Biochemist: A phenylalanine on one of the target's helices lies between an aspartate and an arginine in space or sequence, offering a greasy ring with charges nearby. The target is a VRR-NUC domain-containing protein, possibly just one domain of it, and the binder is a nanobody.

Target: MRIRRKAFSFDRDGYVPTEHEEQAQLIRMVNAAFPRDVAALLWAIPNGGGRHIKTAVDLKREGVRAGVPDLMFAYPHKGYAGLFIEMKRRKGGRISEEQKRYIELLRAQSYAVVVCKGCDEAFRAITSYLGRDAA

Starting nanobody: EVQLVESGGGLVQAGESLRLSCAASGSISNAIYVGWYRQPPGKQREGVAAIFFNGNTLYAESVKGRFAISKANAKNTVYLQMNSLRPEDTAVYYCKVMRGSGSYWGQGTQVTVSS

The two are predicted to dock like this:
């Protein structure tokens, strides 16, 4: 049954975009804002989504690791080997002990690592990393 | 720090055009990006159009070819030209400016497109 609902009667108090929605918007922004060859160096680290035939066991066997950040910007700059980004929703989400461990490991290998609540923070982090953070 | 005021919204018939303006209280020439978002009734806010620091633009697929974003740095104003409007474009439209210090939002202007 198809029911038309009055939009003003629907209260979605506290709606917060999913991490997937934030990451997708970030990718769109980066693809638009930077040269193609630069934008292509920002890529997602697999978390098992979108593949219907893989199990959690298969992904672990293939090197998926708990606590690894969501995104890698494979662009060396300012003495860093690259930039890792951990995406969080705008509300909620703590850094797990596994995530803290990977942040430390990556930084010890001269990677920059940032934790970002939403696509705006992540986009600013990338522009700041490249030197585009003009006041 | 930066105040944004939208104008130009209203009620129009499908197929008509509107032009939205967003006046900023401070310079927008050094913004990381400026853009327009919209919130349709009962739905989450979504991006519509943006201009980035290098002049590149981004449009939502649903408005590409119909909407055009521009800015006048000397006037600290962002524009959204909306052509071939559809009932699905009905929403509150918000201006956004991102600087290194953070993001700033306008109060919104209502656009209603009747069939």
């Amino acid at each position: 049954m198809r029911i038309r609902r009055k939009a003003f009667s629907f209260d979605r108090d506290g709606y917060v975009p999913t991490e997937h929605e934030e990451q997708a918007q970030l990718i769109r922004m980066v693809n638009a804002a930077f040269p193609r060859d630069v934008a292509a160096l920002l890529w997602a680290i697999p978390n098992g989504g979108g593949r219907h035939i893989k199990t959690a066991v298969d992904l672990k066997r293939e090197g998926v690791r708990a606590g690894v950040p969501d995104l890698m910007f494979a662009y060396p700059h300012k003495g860093y080997a690259g930039l890792f980004i951990e995406m969080k929703r705008r509300k909620g989400g703590r850094i797990s002990e596994e995530q803290k461990r990977y942040i430390e490991l990556l930084r010890a290998q001269s990677y920059a690592v940032v934790v970002c609540k939403g696509c705006d923070e992540a986009f600013r982090a990338i522009t700041s990393y490249l030197g585009r953070d003009a006041a | 720090e930066v105040q944004l005021v939208e104008s130009g919204g209203g009620l129009v018939q499908a197929g008509e055009s509107l032009r939205l303006s967003c006046a900023a209280s401070g310079s927008i020439s050094n913004a990381i990006y400026v853009g327009w978002y919209r919130q349709p009734p009962g739905k989450q806010r979504e991006g519509v159009a943006a201009i980035f620091f290098n002049g590149n633009t981004l449009y939502a697929e649903s408005v590409k070819g119909r909407f055009a974003i521009s800015k006048a740095n000397a006037k600290n104003t962002v524009y959204l030209q909306m052509n071939s409007l559809r009932p699905e474009d009905t929403a509150v439209y918000y201006c956004k400016v991102m600087r290194g210090s953070g993001s700033y939002w306008g109060q919104g202007t209502q656009v209603t497109v009747s069939s």

Numbering runs sequentially along each chain, not by an antibody scheme. How do they meet?

Structural biologist: All structures and binding outcomes here are computed, not measured. That phenylalanine is the target's F123. With M29, A32 and A33, it forms a helical patch covered by the binder's F52, from CDR2. The binder's I32 and Y33, in CDR1, also touch F123, while CDR3 meets the target's D120 and R124. Each trial edits the binder and is compared with the parent sequence, the best design so far.

Biochemist: What do F52V and M98K do?

Structural biologist: The modelled interface deteriorates, and no reliable pose emerges. Valine would cover less of the patch, and lysine puts a charge where methionine lay against the target's D120 and R124. Either could be responsible.

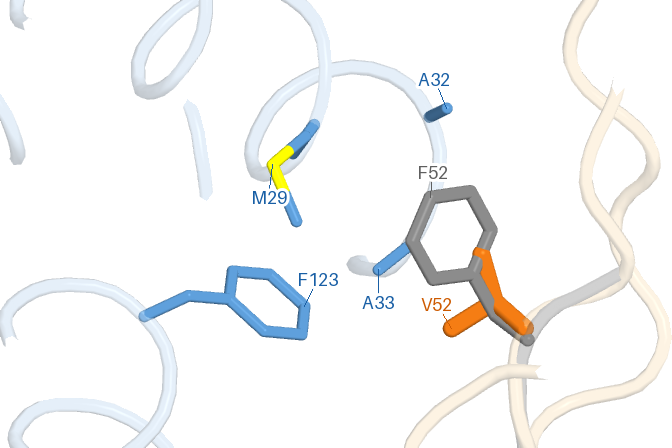
F52V, laid onto the parent's pose by target M29, A32, A33 and F123, with the old side chain gray, the new orange and target residues blue. Only one of the repeated predictions is pictured each time, with dashes for its possible hydrogen bonds; some don't hold up in repeat predictions, and the text doesn't count them.

Biochemist: And M98L, in CDR3?

Structural biologist: A predicted gain. Leucine keeps methionine's contacts with the target's D120 and R124, but the pose shifts: the binder's Y33 now hydrogen-bonds to D120, and its G100 backbone to R124. The shorter, branched side chain may let the loops settle better. This becomes the parent sequence.

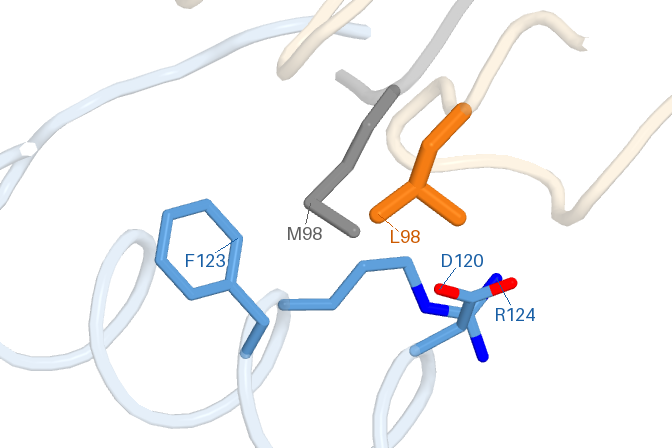
M98L with target D120, F123 and R124.

Biochemist: What about Y59E, in CDR2?

Structural biologist: The prediction is essentially unchanged. The pose shifts, but neither residue makes lasting contact with the target. The edit is not kept.

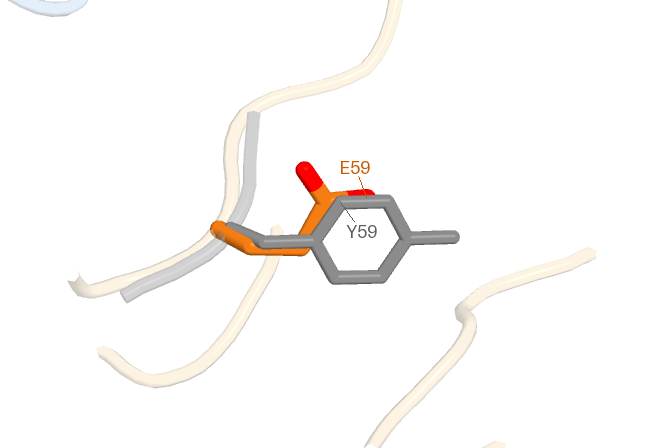
Y59E, with no target residue close enough to draw.

Biochemist: How does N56D, in the same loop, fare?

Structural biologist: It is predicted to bind far worse, with no dependable pose. Asparagine hydrogen-bonded to the backbone of the target's A32. Aspartate is similar in shape but charged and unable to donate that kind of bond, so it probably sits poorly against a backbone carbonyl.

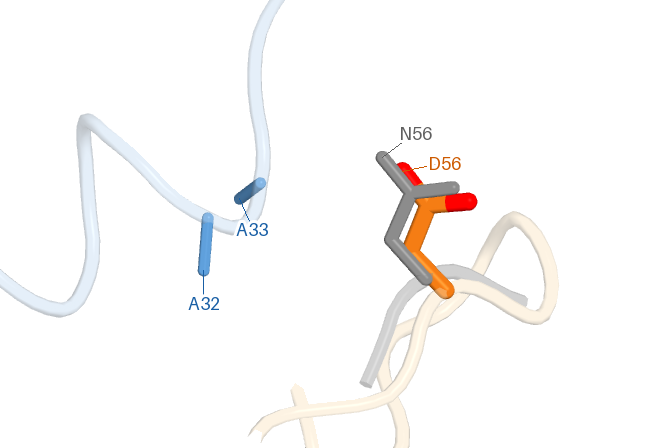
N56D, laid onto the parent's pose by target A32 and A33.

Biochemist: And F52L?

Structural biologist: A large predicted loss, leaving the pose uncertain. Leucine is still hydrophobic, so greasiness alone seems insufficient. The target's M29, A32, A33 and F123 apparently suit a broad, flat ring.

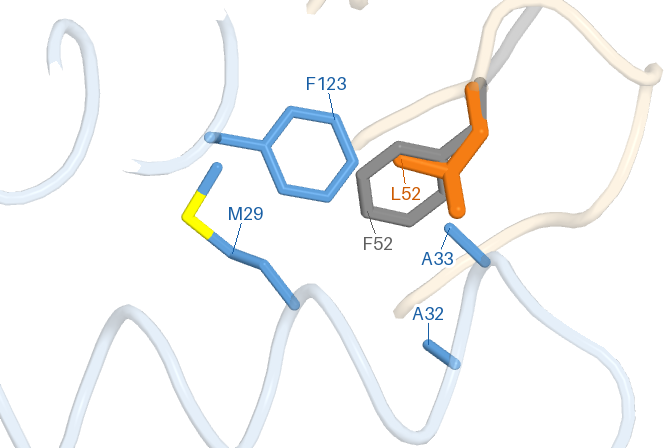
F52L, laid onto the parent's pose by target M29, A32, A33 and F123.

Biochemist: What comes of F53L, T57V, S101Y and G102Y together?

Structural biologist: They underperform badly in silico, and the binder cannot be placed reliably. Its F53 rested against the target's F34 and R132, T57 grazed A32, and S101 and G102 skimmed R124. Losing a CDR2 ring or crowding CDR3 with tyrosines could each hurt.

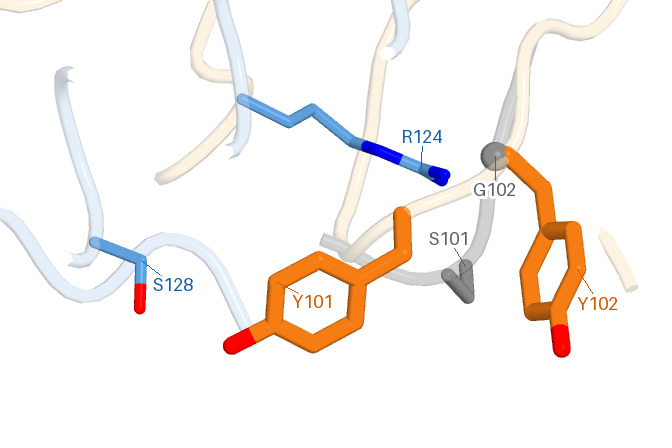
S101Y and G102Y, laid onto the parent's pose by target R124 and S128.

Biochemist: What about A31F in CDR1 with R99M in CDR3?

Structural biologist: The modelled interface improves. Position 31 keeps its backbone hydrogen bond to the target's R132, and 99 still only brushes R124, so their own contacts don't explain it. As the pose shifts, the binder's Y33 settles against D120 and its F53 against A135. Both edits enter the parent sequence.

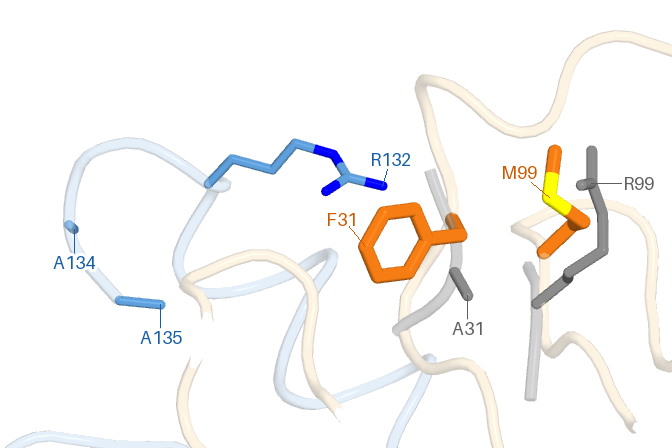
A31F and R99M with target R132, A134 and A135.

Biochemist: And Y33W, F52T, S101E and S103T?

Structural biologist: Binding is predicted to be much worse, without a trustworthy pose. The binder's Y33 lay against the target's M29 and F123 and hydrogen-bonded to D120, as did S103. Tryptophan lacks tyrosine's hydroxyl, and threonine at 52 removes the ring from the patch. Both are suspects, though no edit is isolated.

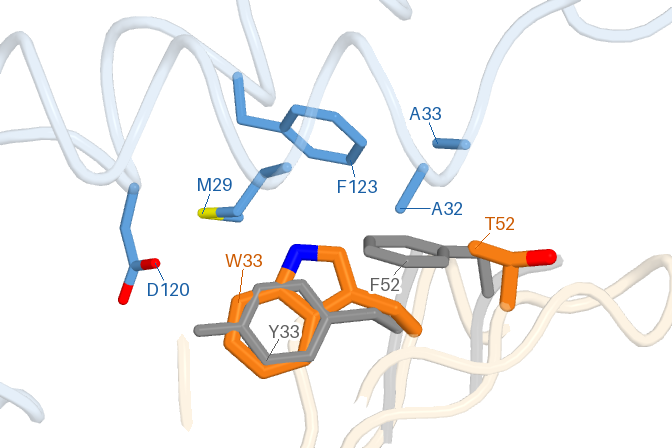
Y33W and F52T, laid onto the parent's pose by target M29, A32, A33, D120 and F123.

Biochemist: How do F31Q, Y33H, F53Q and L98D compare?

Structural biologist: The modelled interface deteriorates sharply and the pose becomes unreliable. All swap hydrophobic bulk for more polar groups. Glutamine gives up the ring that met the target's F34, T127, R132 and A135, while aspartate at 98 would face D120, where like charges may repel.

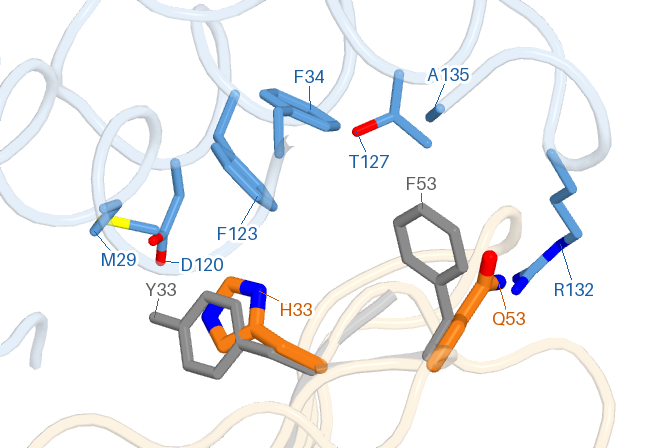
F53Q and Y33H, laid onto the parent's pose by target M29, F34, D120, F123, T127, R132 and A135.

Biochemist: What of N30D, Y33S, F53L and T57S?

Structural biologist: A large predicted loss, with no settled placement. The binder's N30 bonded to the target's R132 through its backbone, which aspartate could also do. Removing the rings at 33 and 53 seems the likelier cause, as serine would hardly span M29, D120 and F123.

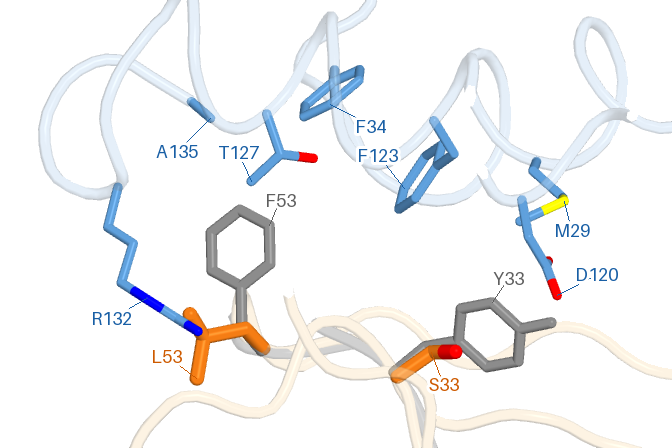
F53L and Y33S, laid onto the parent's pose by target M29, F34, D120, F123, T127, R132 and A135.

Biochemist: And F31L with G102L?

Structural biologist: The pair greatly underperforms in silico, yielding no credible pose. The binder's F31 met the target's R132 by its backbone, and G102 only grazed R124, so contacts explain little. Perhaps CDR3 needs glycine's flexibility there.

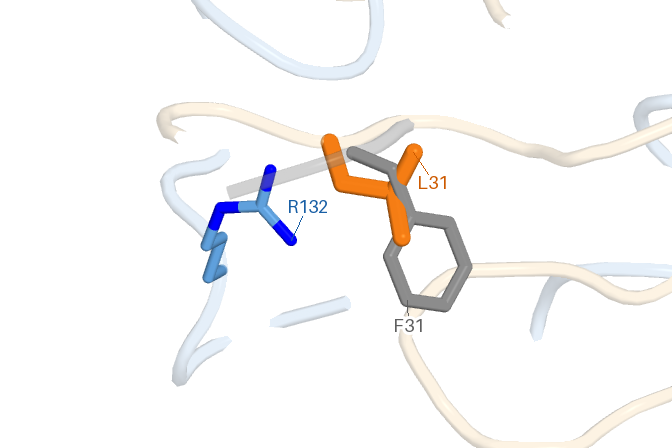
F31L, laid onto the parent's pose by target R132.

Biochemist: What happens with L58Q and S103R?

Structural biologist: The variant is predicted to bind much worse, and its pose is doubtful. Glutamine puts a polar group where CDR2's leucine leaned on the target's R28, M29 and A32. Arginine could pair with D120 in principle, but may be too large for the space where serine bonded to it.

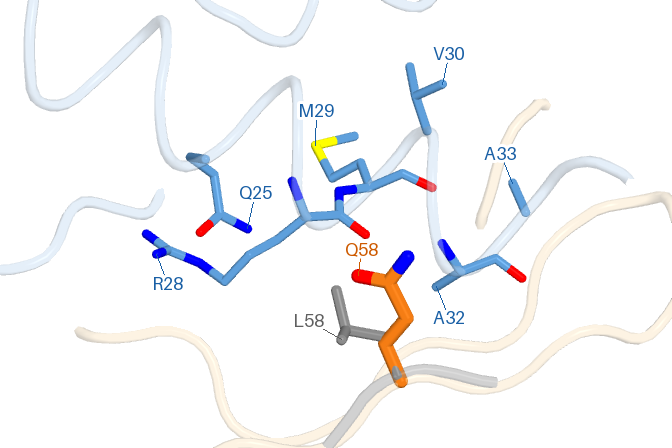
L58Q, laid onto the parent's pose by target Q25, R28, M29, V30, A32 and A33.

Biochemist: How about I32L, L58I, M99R and S101E?

Structural biologist: Together they outperform the parent sequence in silico and are carried forward. The binder's L32 keeps the target's F123, R124 and T127 and adds R132. E101 hydrogen-bonds to R124 through its backbone, so this is not a salt bridge. I58 sits more lightly than leucine did, and the restored R99 just brushes R124.

In the shifted pose, the binder's F53 and N54 close on the target's A33, and N54 bonds to the A32 backbone. Meanwhile N56 loses a bond to the A33 backbone, and S103 its bond to D120. No single edit can take the credit.

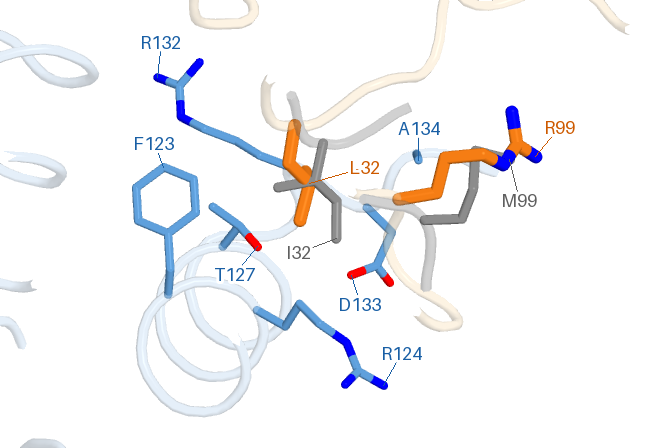
I32L and M99R with target F123, R124, T127, R132, D133 and A134.

Biochemist: And F52Y?

Structural biologist: A large predicted loss. The binder adopts a different pose, with the tyrosine against the target's Y15 and hydrogen-bonded to the backbone of F10 and Y15. The original patch probably has no room or partner for a hydroxyl.

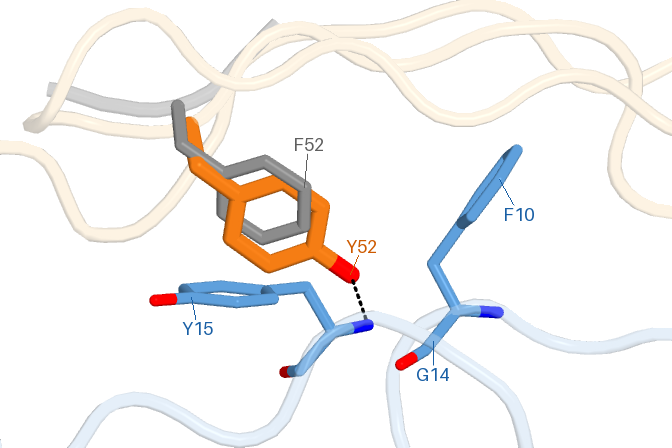
F52Y, with the old binder laid onto the new pose, by target F10, G14 and Y15.

Biochemist: What do I58L and G100I bring?

Structural biologist: The modelled interface deteriorates. The binder's L58 leans on the target's R28, while I100 keeps the backbone bond to R124 and adds contact with R124 and S128. The pose shifts, and these added contacts don't account for the loss.

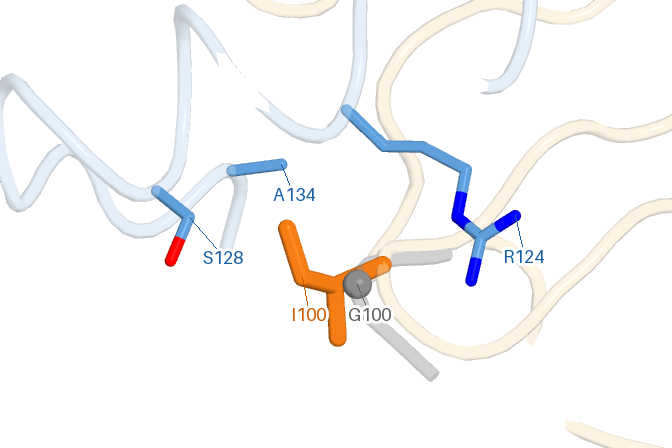
G100I with target R124, S128 and A134.

Biochemist: And L32Q, A50V, N54I and Y59F?

Structural biologist: They are predicted to bind far worse, with no convincing pose. Glutamine puts an amide into the largely hydrophobic contact with the target's F123, and isoleucine cannot make N54's side-chain bonds to the backbone of A32 and A33. Those are plausible causes, since positions 50 and 59 had no consistent target contact.

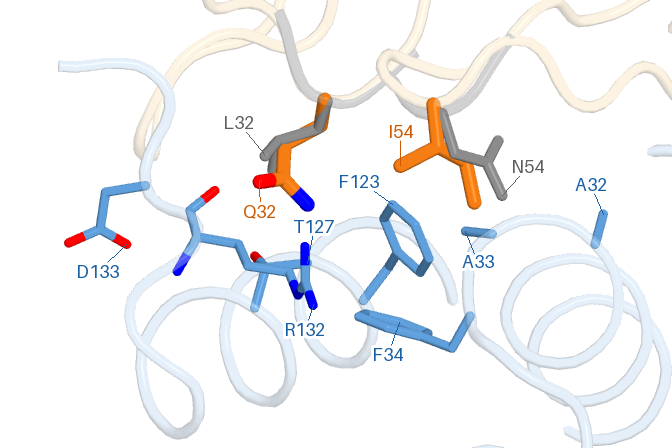
L32Q and N54I, laid onto the parent's pose by target A32, A33, F34, F123, T127, R132 and D133.

Biochemist: What about N30L, F31I, Y59K and G100T?

Structural biologist: In silico it is roughly a tie, so the parent sequence stays. The pose shifts: the binder's L30 reaches the target's R132 and A134, the K59 backbone bonds to R28, and T100 adds D133 while keeping its backbone bond to R124. Position 31 has no lasting contact before or after. The extra contacts bring no net predicted benefit.

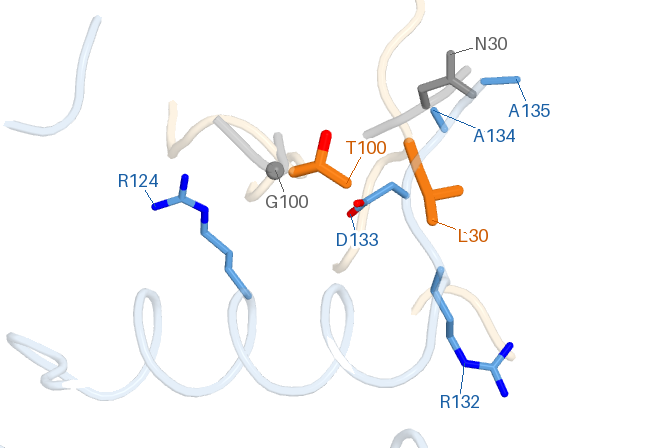
N30L and G100T with target R124, R132, D133, A134 and A135.

Biochemist: Which design comes out best?

Structural biologist: The one carrying A31F, I32L, L58I, M98L and S101E. It is predicted to bind far better than the start, with a confidently modelled interface.

Its sequence: EVQLVESGGGLVQAGESLRLSCAASGSISNFLYVGWYRQPPGKQREGVAAIFFNGNTIYAESVKGRFAISKANAKNTVYLQMNSLRPEDTAVYYCKVLRGEGSYWGQGTQVTVSS

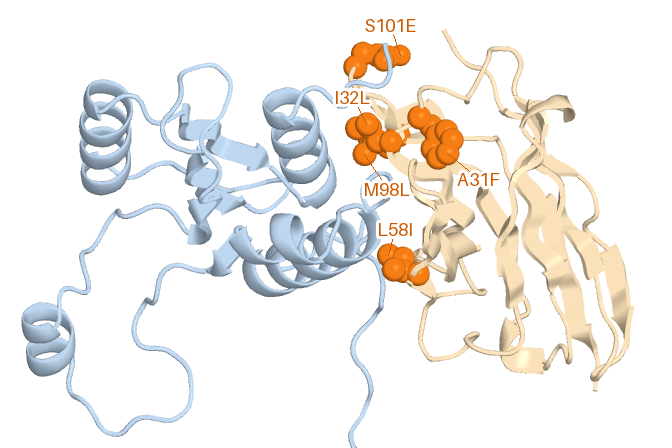
The final complex, target pale blue and binder pale orange, with side chains that differ from the start as orange spheres.

Biochemist: So what does this target want from a binder?

Structural biologist: The predictions favor phenylalanine at binder position 52, over the target's M29, A32, A33 and F123, and asparagine at 56, bonding to the A32 backbone. Leucine outperforms methionine at 98, beside D120 and R124. Single edits support those choices.

Less directly, they favor an aliphatic residue at binder position 32 against the target's F123, tyrosine at 33 reaching D120, a ring at 53 by F34 and R132, and asparagine at 54 along the helix backbone. The binder's G100 and E101 hold R124 through their backbones. Its K96 and framework R45 form salt bridges with the target's D120 and D13, and Q44 rests on Y15, though no trial tests those positions.

The predictions argue against shrinking F52, adding a hydroxyl to it, or placing aspartate at 56. More tentatively, they disfavor making the hydrophobic contacts polar or adding bulk at 102 and 103.